# Editing a minibinder against a bacterial acetyltransferase

The target is a bacterial acetyltransferase: MKNNKDENYNYHEMKDYVFIGAYEGADCIGLAILTPVFNPCLFLYDLKVKCKMRGKGIGKQLIKASYQYAIANGYAGLYTVGQDNNLNACLFYLACGFEIGGLDTKIYENTKQSGKFDITFYMH

The starting binder is: PPRIEPLGGDNAPLSDEEVERARAYAAALDADDPDSGFGADIDPEDLETYEERLRRTLRERFGVELRR

Predicted structure:
């Protein structure tokens, strides 16, 4: 079945997302994707940087811009989640100045990911 | 230096055109790298220090160890 973008369920969800781009000219070389959740902080859903543009601080710049956006729009800061098996993401969040808020050791029970847990990271 | 700016207008839901543009940007970046852009700004010599800090915090505050 072909999805209709105008009437697609995912289409309506994306209208409430926040996208912050990094650009060289017309080229999007990085993207932060954020969404409101049931949390005083704005949720960092995803962060992408072109492979060739890494090591230049673009990811950290996107995080800084995301934080500034969150504060300007009445959020308490940024919130994100790193799984215990995604070490690189967790280390990046620490390097950006996120702090560990807690764990959810139950979130994957009775799922295909049983035995994993989430680590919550906050930047206030 | 790259320009960093929100896609779309202030505090308003995205238009249909803005959503399509965001999807295209995300798809192009995913095709460029399936592993995402994490870790790019960490000095390789500092990775062991951040990992030690993470593991220590998890062990001391929460009583857990990360799996390999």
């Amino acid at each position: 079945m072909k999805n209709n973008k105008d009437e697609n369920y995912n289409y309506h969800e994306m209208k409430d997302y926040v996208f912050i781009g990094a650009y060289e000219g017309a080229d999007c070389i990085g993207l932060a994707i954020l969404t409101p959740v049931f949390n005083p902080c704005l949720f960092l859903y995803d962060l992408k940087v072109k492979c060739k543009m890494r090591g230049k601080g673009i990811g950290k710049q996107l995080i800084k811009a995301s934080y500034q956006y969150a504060i300007a729009n009445g959020y308490a800061g940024l919130y994100t989640v790193g799984q215990d098996n995604n070490l690189n993401a967790c280390l990046f969040y620490l390097a950006c100045g996120f702090e560990i808020g807690g764990l959810d050791t139950k979130i994957y029970e009775n799922t295909k990911q049983s035995g994993k847990f989430d680590i919550t990271f906050y930047m206030h | 230096p790259p320009r960093i700016e929100p896609l779309g207008g202030d505090n308003a839901p995205l238009s249909d055109e803005e959503v399509e543009r965001a999807r295209a940007y995300a798809a192009a970046l995913d095709a460029d790298d399936p592993d995402s852009g994490f870790g790019a700004d960490i000095d390789p010599e500092d990775l062991e220090t951040y990992e030690e800090r993470l593991r220590r915090t998890l062990r001391e505050r929460f009583g857990v160890e990360l799996r390999r």

All structures and changes in binding described here are computed predictions, and none has been checked by experiment.

## Step 1: S15T/D35N/F62Y

Binder loop residues S15 and D35 have no lasting contact with the target, while F62, in the second helix, rests against target I100, G102 and L103. The rank is about the same, so the starting design remains the parent sequence, the one on which edits are made. Y62 keeps the same neighbours and the loop edits add none, suggesting that the extra hydroxyl is simply tolerated.

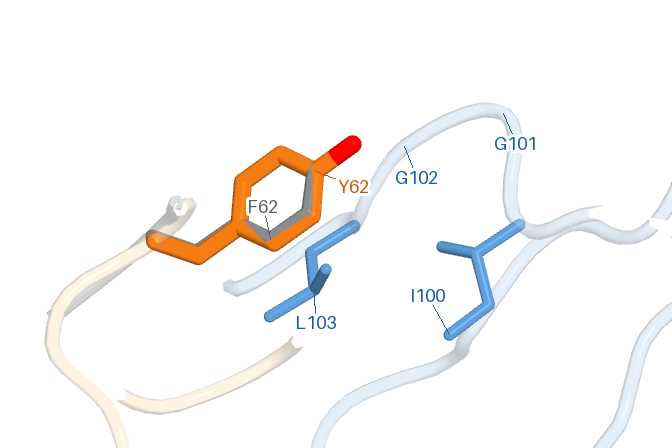
F62Y beside target I100, G102 and L103, with the old side chain gray, the new one orange and target residues blue. In every panel, a dashed line is a polar contact in that particular model; the text follows the consensus of the predictions, so the two can differ.

## Step 2: P6R/A22S/E51T

Binder strand residue P6 grazes target F19, I20 and Y69. In the helices, A22 meets target F19, and E51 meets target L87 and L91. This variant ranks lower and is dropped. R6 reaches target V18 and Y69, and S22 keeps its partner, but T51 hardly reaches the two leucines. Threonine's shorter reach may be part of the cost.

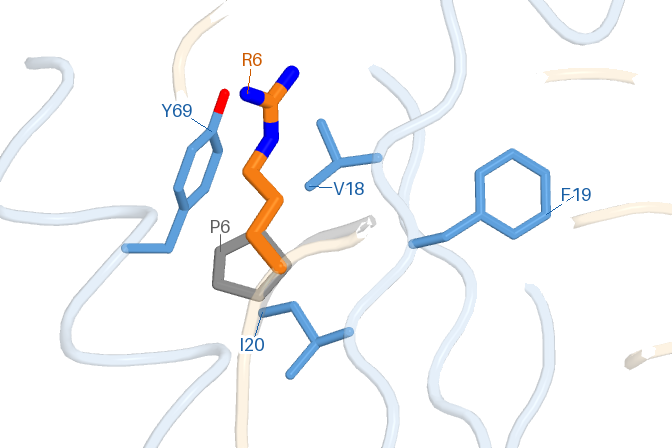
P6R near target V18, F19, I20 and Y69.

## Step 3: V19A/E20N/L29Y

In the binder's first helix, V19 touches target M14 and K15, E20 has no steady partner, and L29 nestles among target I29, G30, L31, K48 and K50. By the model, the result is far less likely to bind, and it is discarded. No reliable pose emerges, so crowding by the larger tyrosine is only a guess.

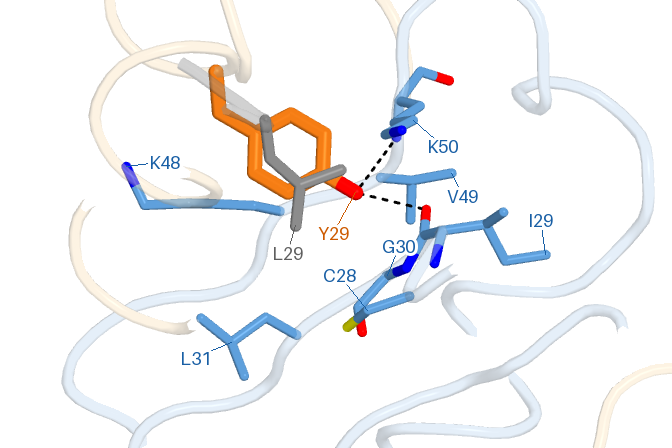
L29Y among target I29, G30, L31, K48 and K50.

## Step 4: L7I/V19L/Y50A

Binder L7 lies against target F19 and pairs with its backbone. V19 touches target M14 and K15, and Y50 covers target L94 and A95. The ranking hardly moves, and the parent sequence stays. I7 preserves both interactions, L19 trades target K15 for F19, and A50 meets target L91. The large ring at position 50 appears dispensable.

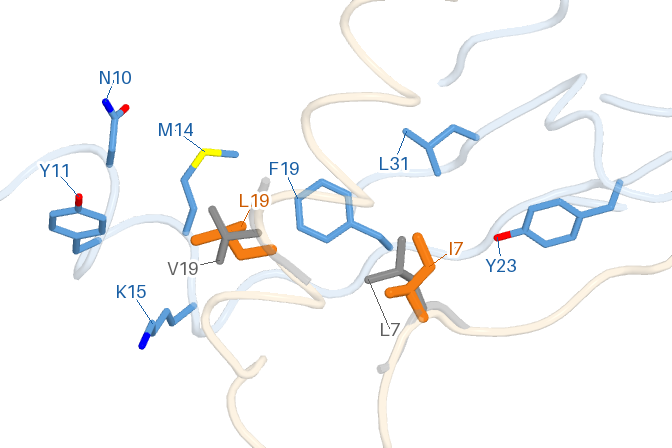
V19L and L7I near target M14, K15 and F19.

## Step 5: R3K/L14F/A22R

Binder R3 hydrogen-bonds to the backbone of target Y23 and G25. L14 pairs with the backbone of target K15 and, like A22, touches target F19. The design ranks far lower and is set aside. It has no dependable pose, though two larger side chains around target F19 could plausibly overfill that space.

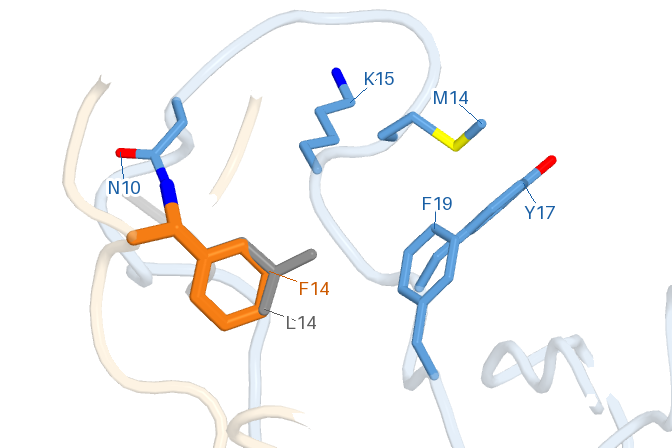
L14F beside target M14, K15, Y17 and F19.

## Step 6: F38L/G39T/F62Y

In the binder's central loop, F38 sits among target L47, A89, F92 and Y93, and G39 skims target N88 and F92. F62 meets target I100, G102 and L103. The model finds this variant more likely to bind, and it becomes the parent sequence.

L38 settles against target L47, V49 and F92, T39 contacts target N88 and F92, and binder D41 gains a hydrogen bond to the backbone of target K56. Y62 retains target G102 and L103. Since F62Y brought no evident gain in step 1, a better-fitting loop is the likelier cause, although neither loop edit is isolated.

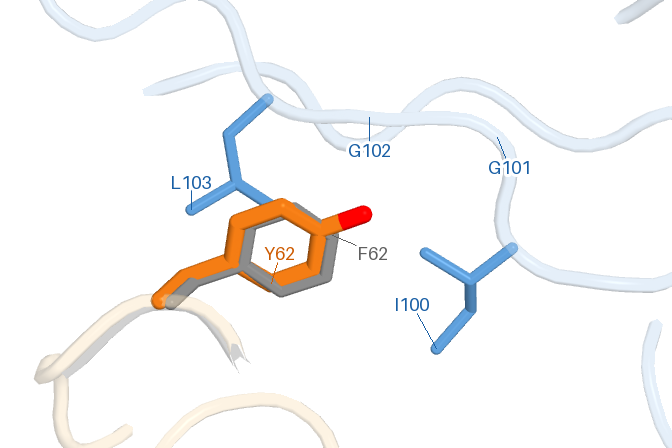
F62Y alongside target I100, G101, G102 and L103.

## Step 7: L14E/D16Q/S36I/V64H

Binder L14 lies on target K15 and F19, and D16 contacts target Y11 and forms a salt bridge with target K15. S36 hydrogen-bonds through its backbone to target R54, and V64 touches target L103 and F117. The variant ranks far lower and is not kept. E14, Q16 and H64 lose steady contact, and I36 only brushes its partner. Losing hydrophobic contacts and a charge pair together probably explains the fall.

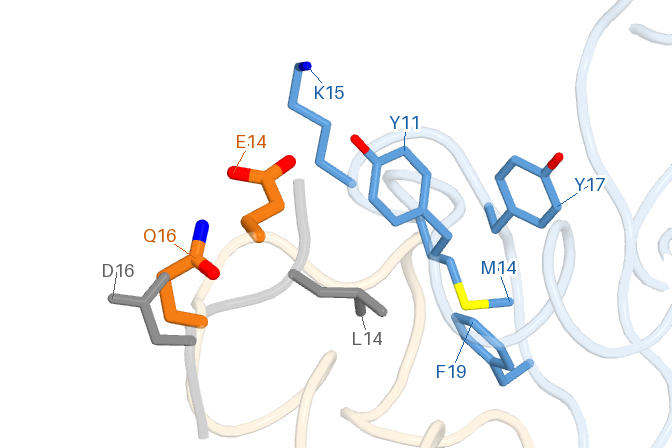
L14E and D16Q near target Y11, K15 and F19.

## Step 8: N11A/R23K/Y25R

Binder N11 touches target N73, R23 touches target M14, and Y25 lies against target Y23 and C28. Binding is far less likely by the model, so the parent sequence stands. A11 disengages, K23 contacts target Y11 and M14, and R25 keeps its neighbours while hydrogen-bonding to target Y23. Arginine may substitute poorly for an aromatic ring, but these contacts do not fully explain so large a drop.

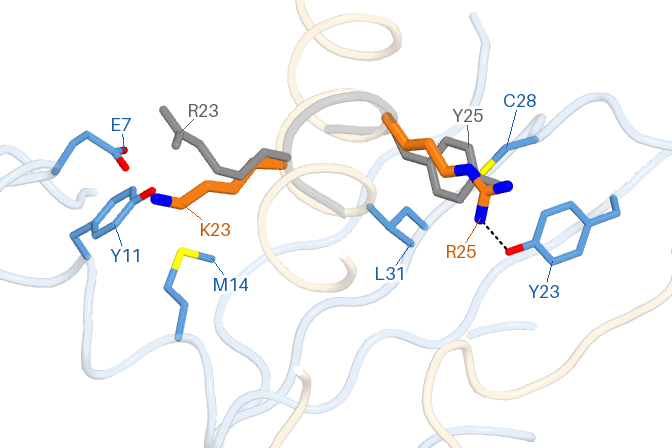
Y25R and R23K with target Y11, M14, Y23 and C28.

## Step 9: E5R/A26F/D30Q

Binder E5 pairs with the backbone of target G21 and touches target Y23. A26 grazes target L31, I33 and K48, and D30 forms a salt bridge with target K48 near the like-charged target D46. These edits rank lower and are dropped. R5 keeps its contacts, F26 reaches target I33, D46 and K48, and Q30 replaces the salt bridge with a hydrogen bond. That exchange, with contacts lost by binder R3, may outweigh the added packing.

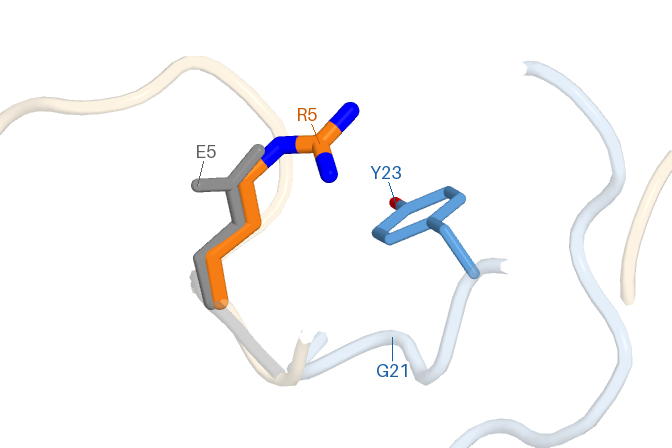
E5R beside target G21 and Y23.

## Step 10: P6D/E20F/L47R/V64H

Binder P6, E20 and L47 touch target Y69, Y11 and L91 respectively, and V64 touches target L103 and F117. The model rates the variant less likely to bind, leaving the parent sequence in place. F20 and R47 keep their partners, and R47 adds a hydrogen bond to target N88. However, D6 makes only glancing contact and H64 disengages again, hinting that these two positions prefer nonpolar side chains.

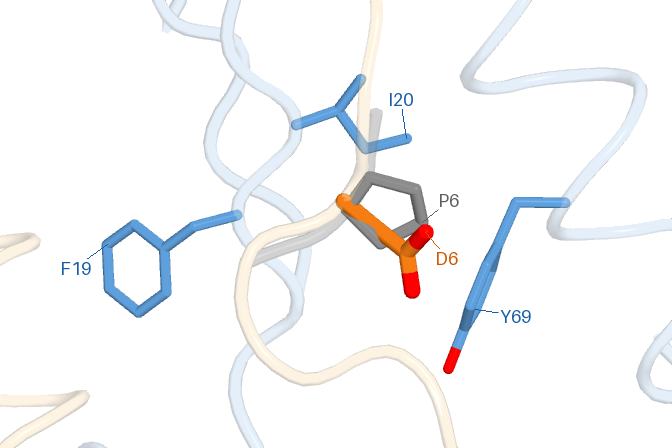
P6D near target F19, I20 and Y69.

## Step 11: L7I/V19L/R67P

Binder L7 pairs with target F19, V19 contacts target Y11, M14 and K15, and R67 skims target D84, G115 and K116. The result ranks level with the parent sequence, which is retained. I7 behaves like leucine, L19 again exchanges target K15 for F19, and P67 has no steady partner. Conservative aliphatic swaps seem acceptable at positions 7 and 19.

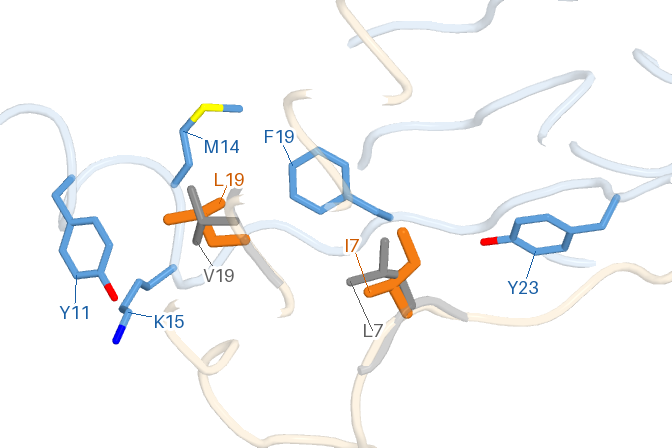
V19L and L7I with target Y11, M14, K15 and F19.

## Step 12: V19F/D33P/T39G/R67P

Binder V19 touches target Y11, M14 and K15, and D33 forms a salt bridge with target R54. T39 meets target N88 and F92, while R67 only grazes the region around target D84. The combination ranks lower and is discarded. F19 of the binder contacts target M14, K15 and F19, P33 loses the salt bridge, and G39 and P67 have no lasting contacts. With R67P tolerated in step 11, the central loop's losses are plausible causes.

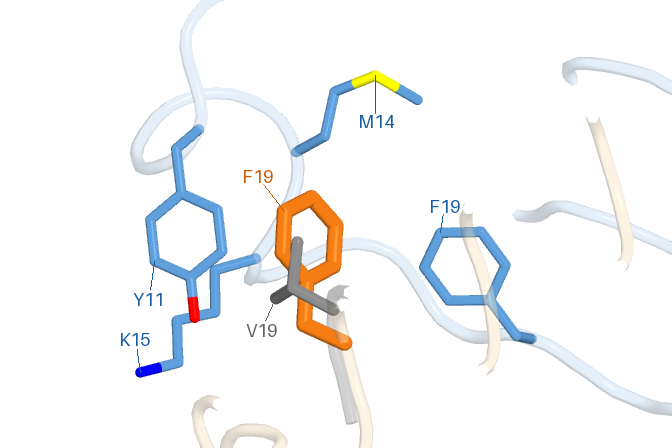
V19F among target Y11, M14, K15 and F19.

## Step 13: E20M/E51Y/L54W/V64F

Binder E20 touches target Y11, and E51 touches target L87 and L91. L54 lies on target L94 and I100, and V64 on target L103 and F117. This design is far less likely to bind, by the model, and is dropped. M20 and Y51 keep their partners, W54 spreads over target L87, C90, L94 and I119, and F64 retains only target F117. Binder L58 and L66 lose contacts, suggesting that the bulky rings displace their neighbours.

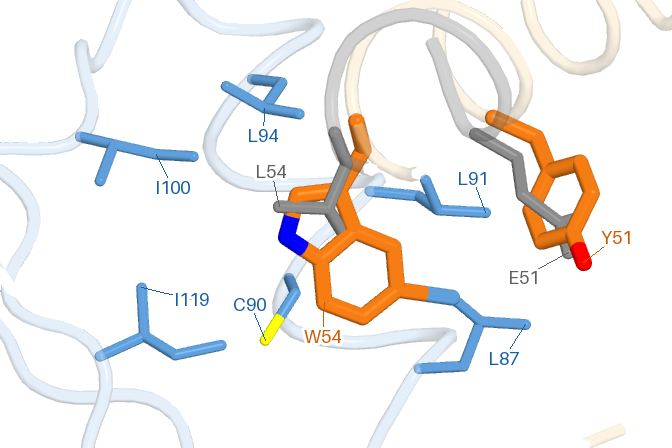
L54W and E51Y against target L87, C90, L91, L94 and I119.

## Step 14: L7I/A22G/R23Q/Y50A

Binder L7 and A22 both contact target F19, R23 touches target M14, and Y50 covers target L94 and A95. The variant ranks higher and becomes the parent sequence. I7 and Q23 keep the earlier contacts, G22 just brushes target F19 and L31, and A50 meets target L91. Smaller side chains may let the helices seat more easily, but the contacts offer no clear explanation. L7I and Y50A also appeared in step 4 without a gain, so neither can be credited alone.

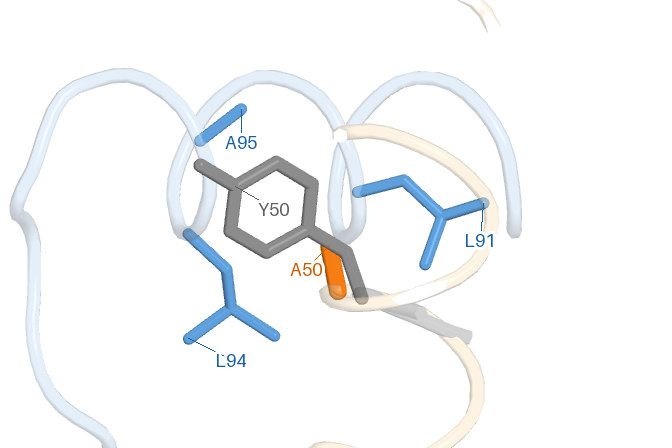
Y50A beside target L91, L94 and A95.

## Step 15: L29R/S36A/E51P/T57I

Binder L29 sits among target G30, L31, K48 and K50, and the S36 backbone bonds to target R54. E51 and T57 touch target L91 and I100 respectively. The edits rank far lower and are abandoned. No trustworthy pose is available to interpret, but arginine between two target lysines could be repelled, and proline could disrupt the second helix.

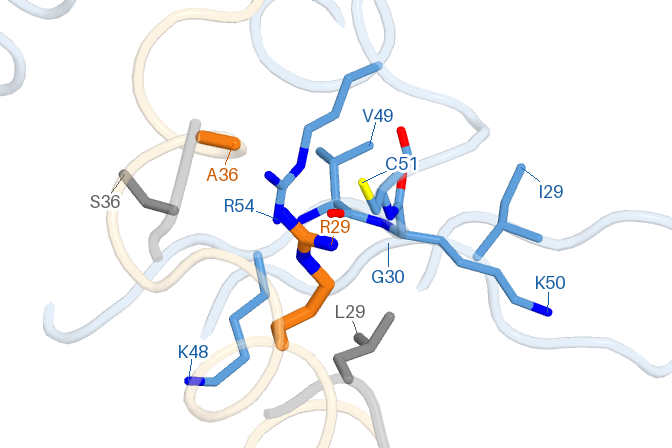
L29R and S36A, laid onto the earlier design's pose, near target K48, K50 and R54.

## Step 16: D10N/P13Y/A40N

These binder loop residues make only light contact: D10 with target Y69 and N73, P13 with target K15 and D16, and A40 with target R54 and G55. By the model, binding becomes less likely, so the parent sequence is unchanged. Y13 now presses against its neighbours, while both asparagines remain peripheral. Binder A50 loses target L91, and proline's rigidity may be missed, but the cause is unclear.

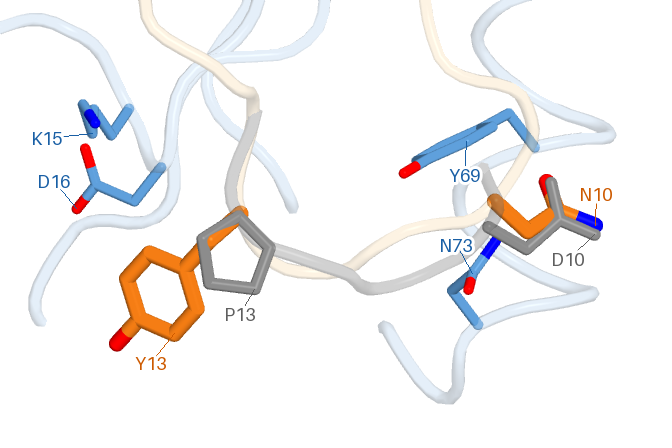
P13Y and D10N near target K15, D16, Y69 and N73.

## Step 17: I4L/Y25N/A50P

Binder I4 touches target A22 and Q61, Y25 lies on target Y23 and C28, and A50 meets target L91. The design ranks far lower and is not carried forward. L4 adds target L62 and A65, P50 adds target L87, and N25 trades packing against target Y23 for a hydrogen bond. The central loop also loses hydrogen bonds to target R54 and K56. Both the missing ring and a proline within the helix could contribute.

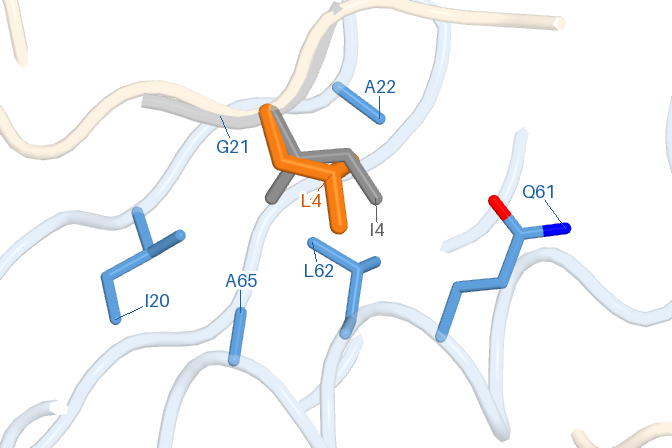
I4L among target A22, Q61, L62 and A65.

## Step 18: P13D/D16Y/Y62S

Binder P13 skims target K15 and D16, binder D16 forms a salt bridge with target K15, and Y62 rests on target G102 and L103. The variant ranks lower, and the parent sequence stays. D13 takes over the salt bridge but approaches the negative target D16. Y16 touches target Y11 and bonds to the backbone of target K5, while S62 scarcely reaches target L103. Charge repulsion and the lost ring at position 62 are both possible costs.

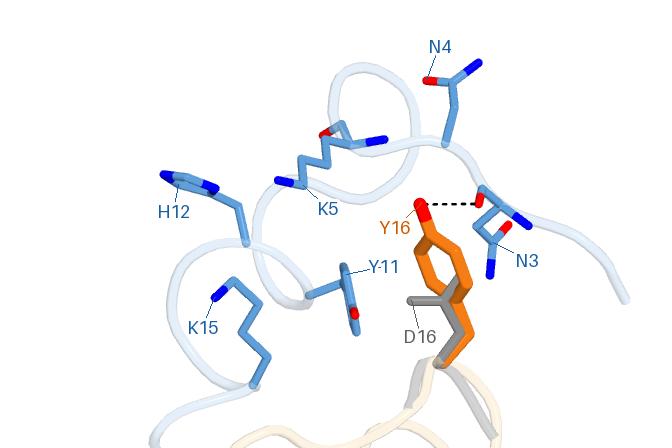
D16Y near target K5, Y11 and K15.

## The resulting design

The best design overall combines steps 6 and 14, carrying L7I/A22G/R23Q/F38L/G39T/Y50A/F62Y. It ranks higher than the start, and its interface is predicted with confidence.

Its sequence is: PPRIEPIGGDNAPLSDEEVERGQAYAAALDADDPDSGLTADIDPEDLETAEERLRRTLRERYGVELRR

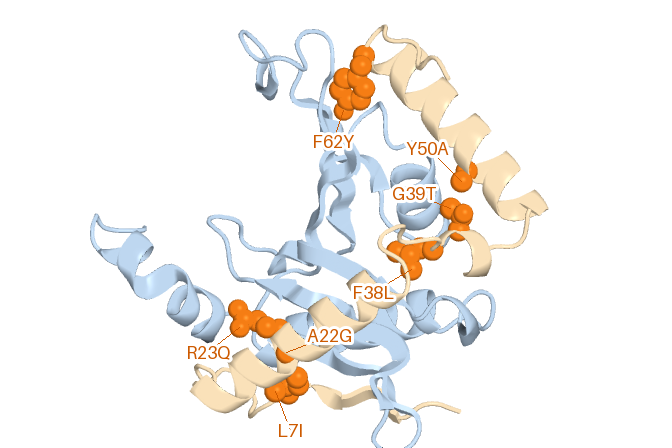
The whole final complex, with the target pale blue, the binder pale orange and side chains that differ from the start as orange spheres.

## What the predictions favor

Because edits came in groups, preferences at single positions are inferences. The modelled interface rests on backbone pairing by binder R3, E5, I7 and L14, together with an extended set of hydrophobic contacts. The predictions favor medium-sized aliphatic side chains at binder positions 14, 19, 29, 54 and 64, and aromatic rings at 25 and 62. In the central loop, they favor L38 with T39, facing target L47, N88 and F92, while binder D41 bonds to the backbone of target G55 through G59.

Aspartates at binder positions 16, 30 and 33 complement target K15, K48 and R54, and every variant that replaces one ranks lower. The same holds for replacing binder P6 or E51. Positions 22 and 50 can be as small as glycine and alanine.

The predictions argue against charges or large rings at binder positions 14 and 29, histidine at 64, prolines in the second helix, and several bulky additions to that helix at once. New contacts often accompany a lower rank, so the safer course is to preserve the existing fit and charge pairs.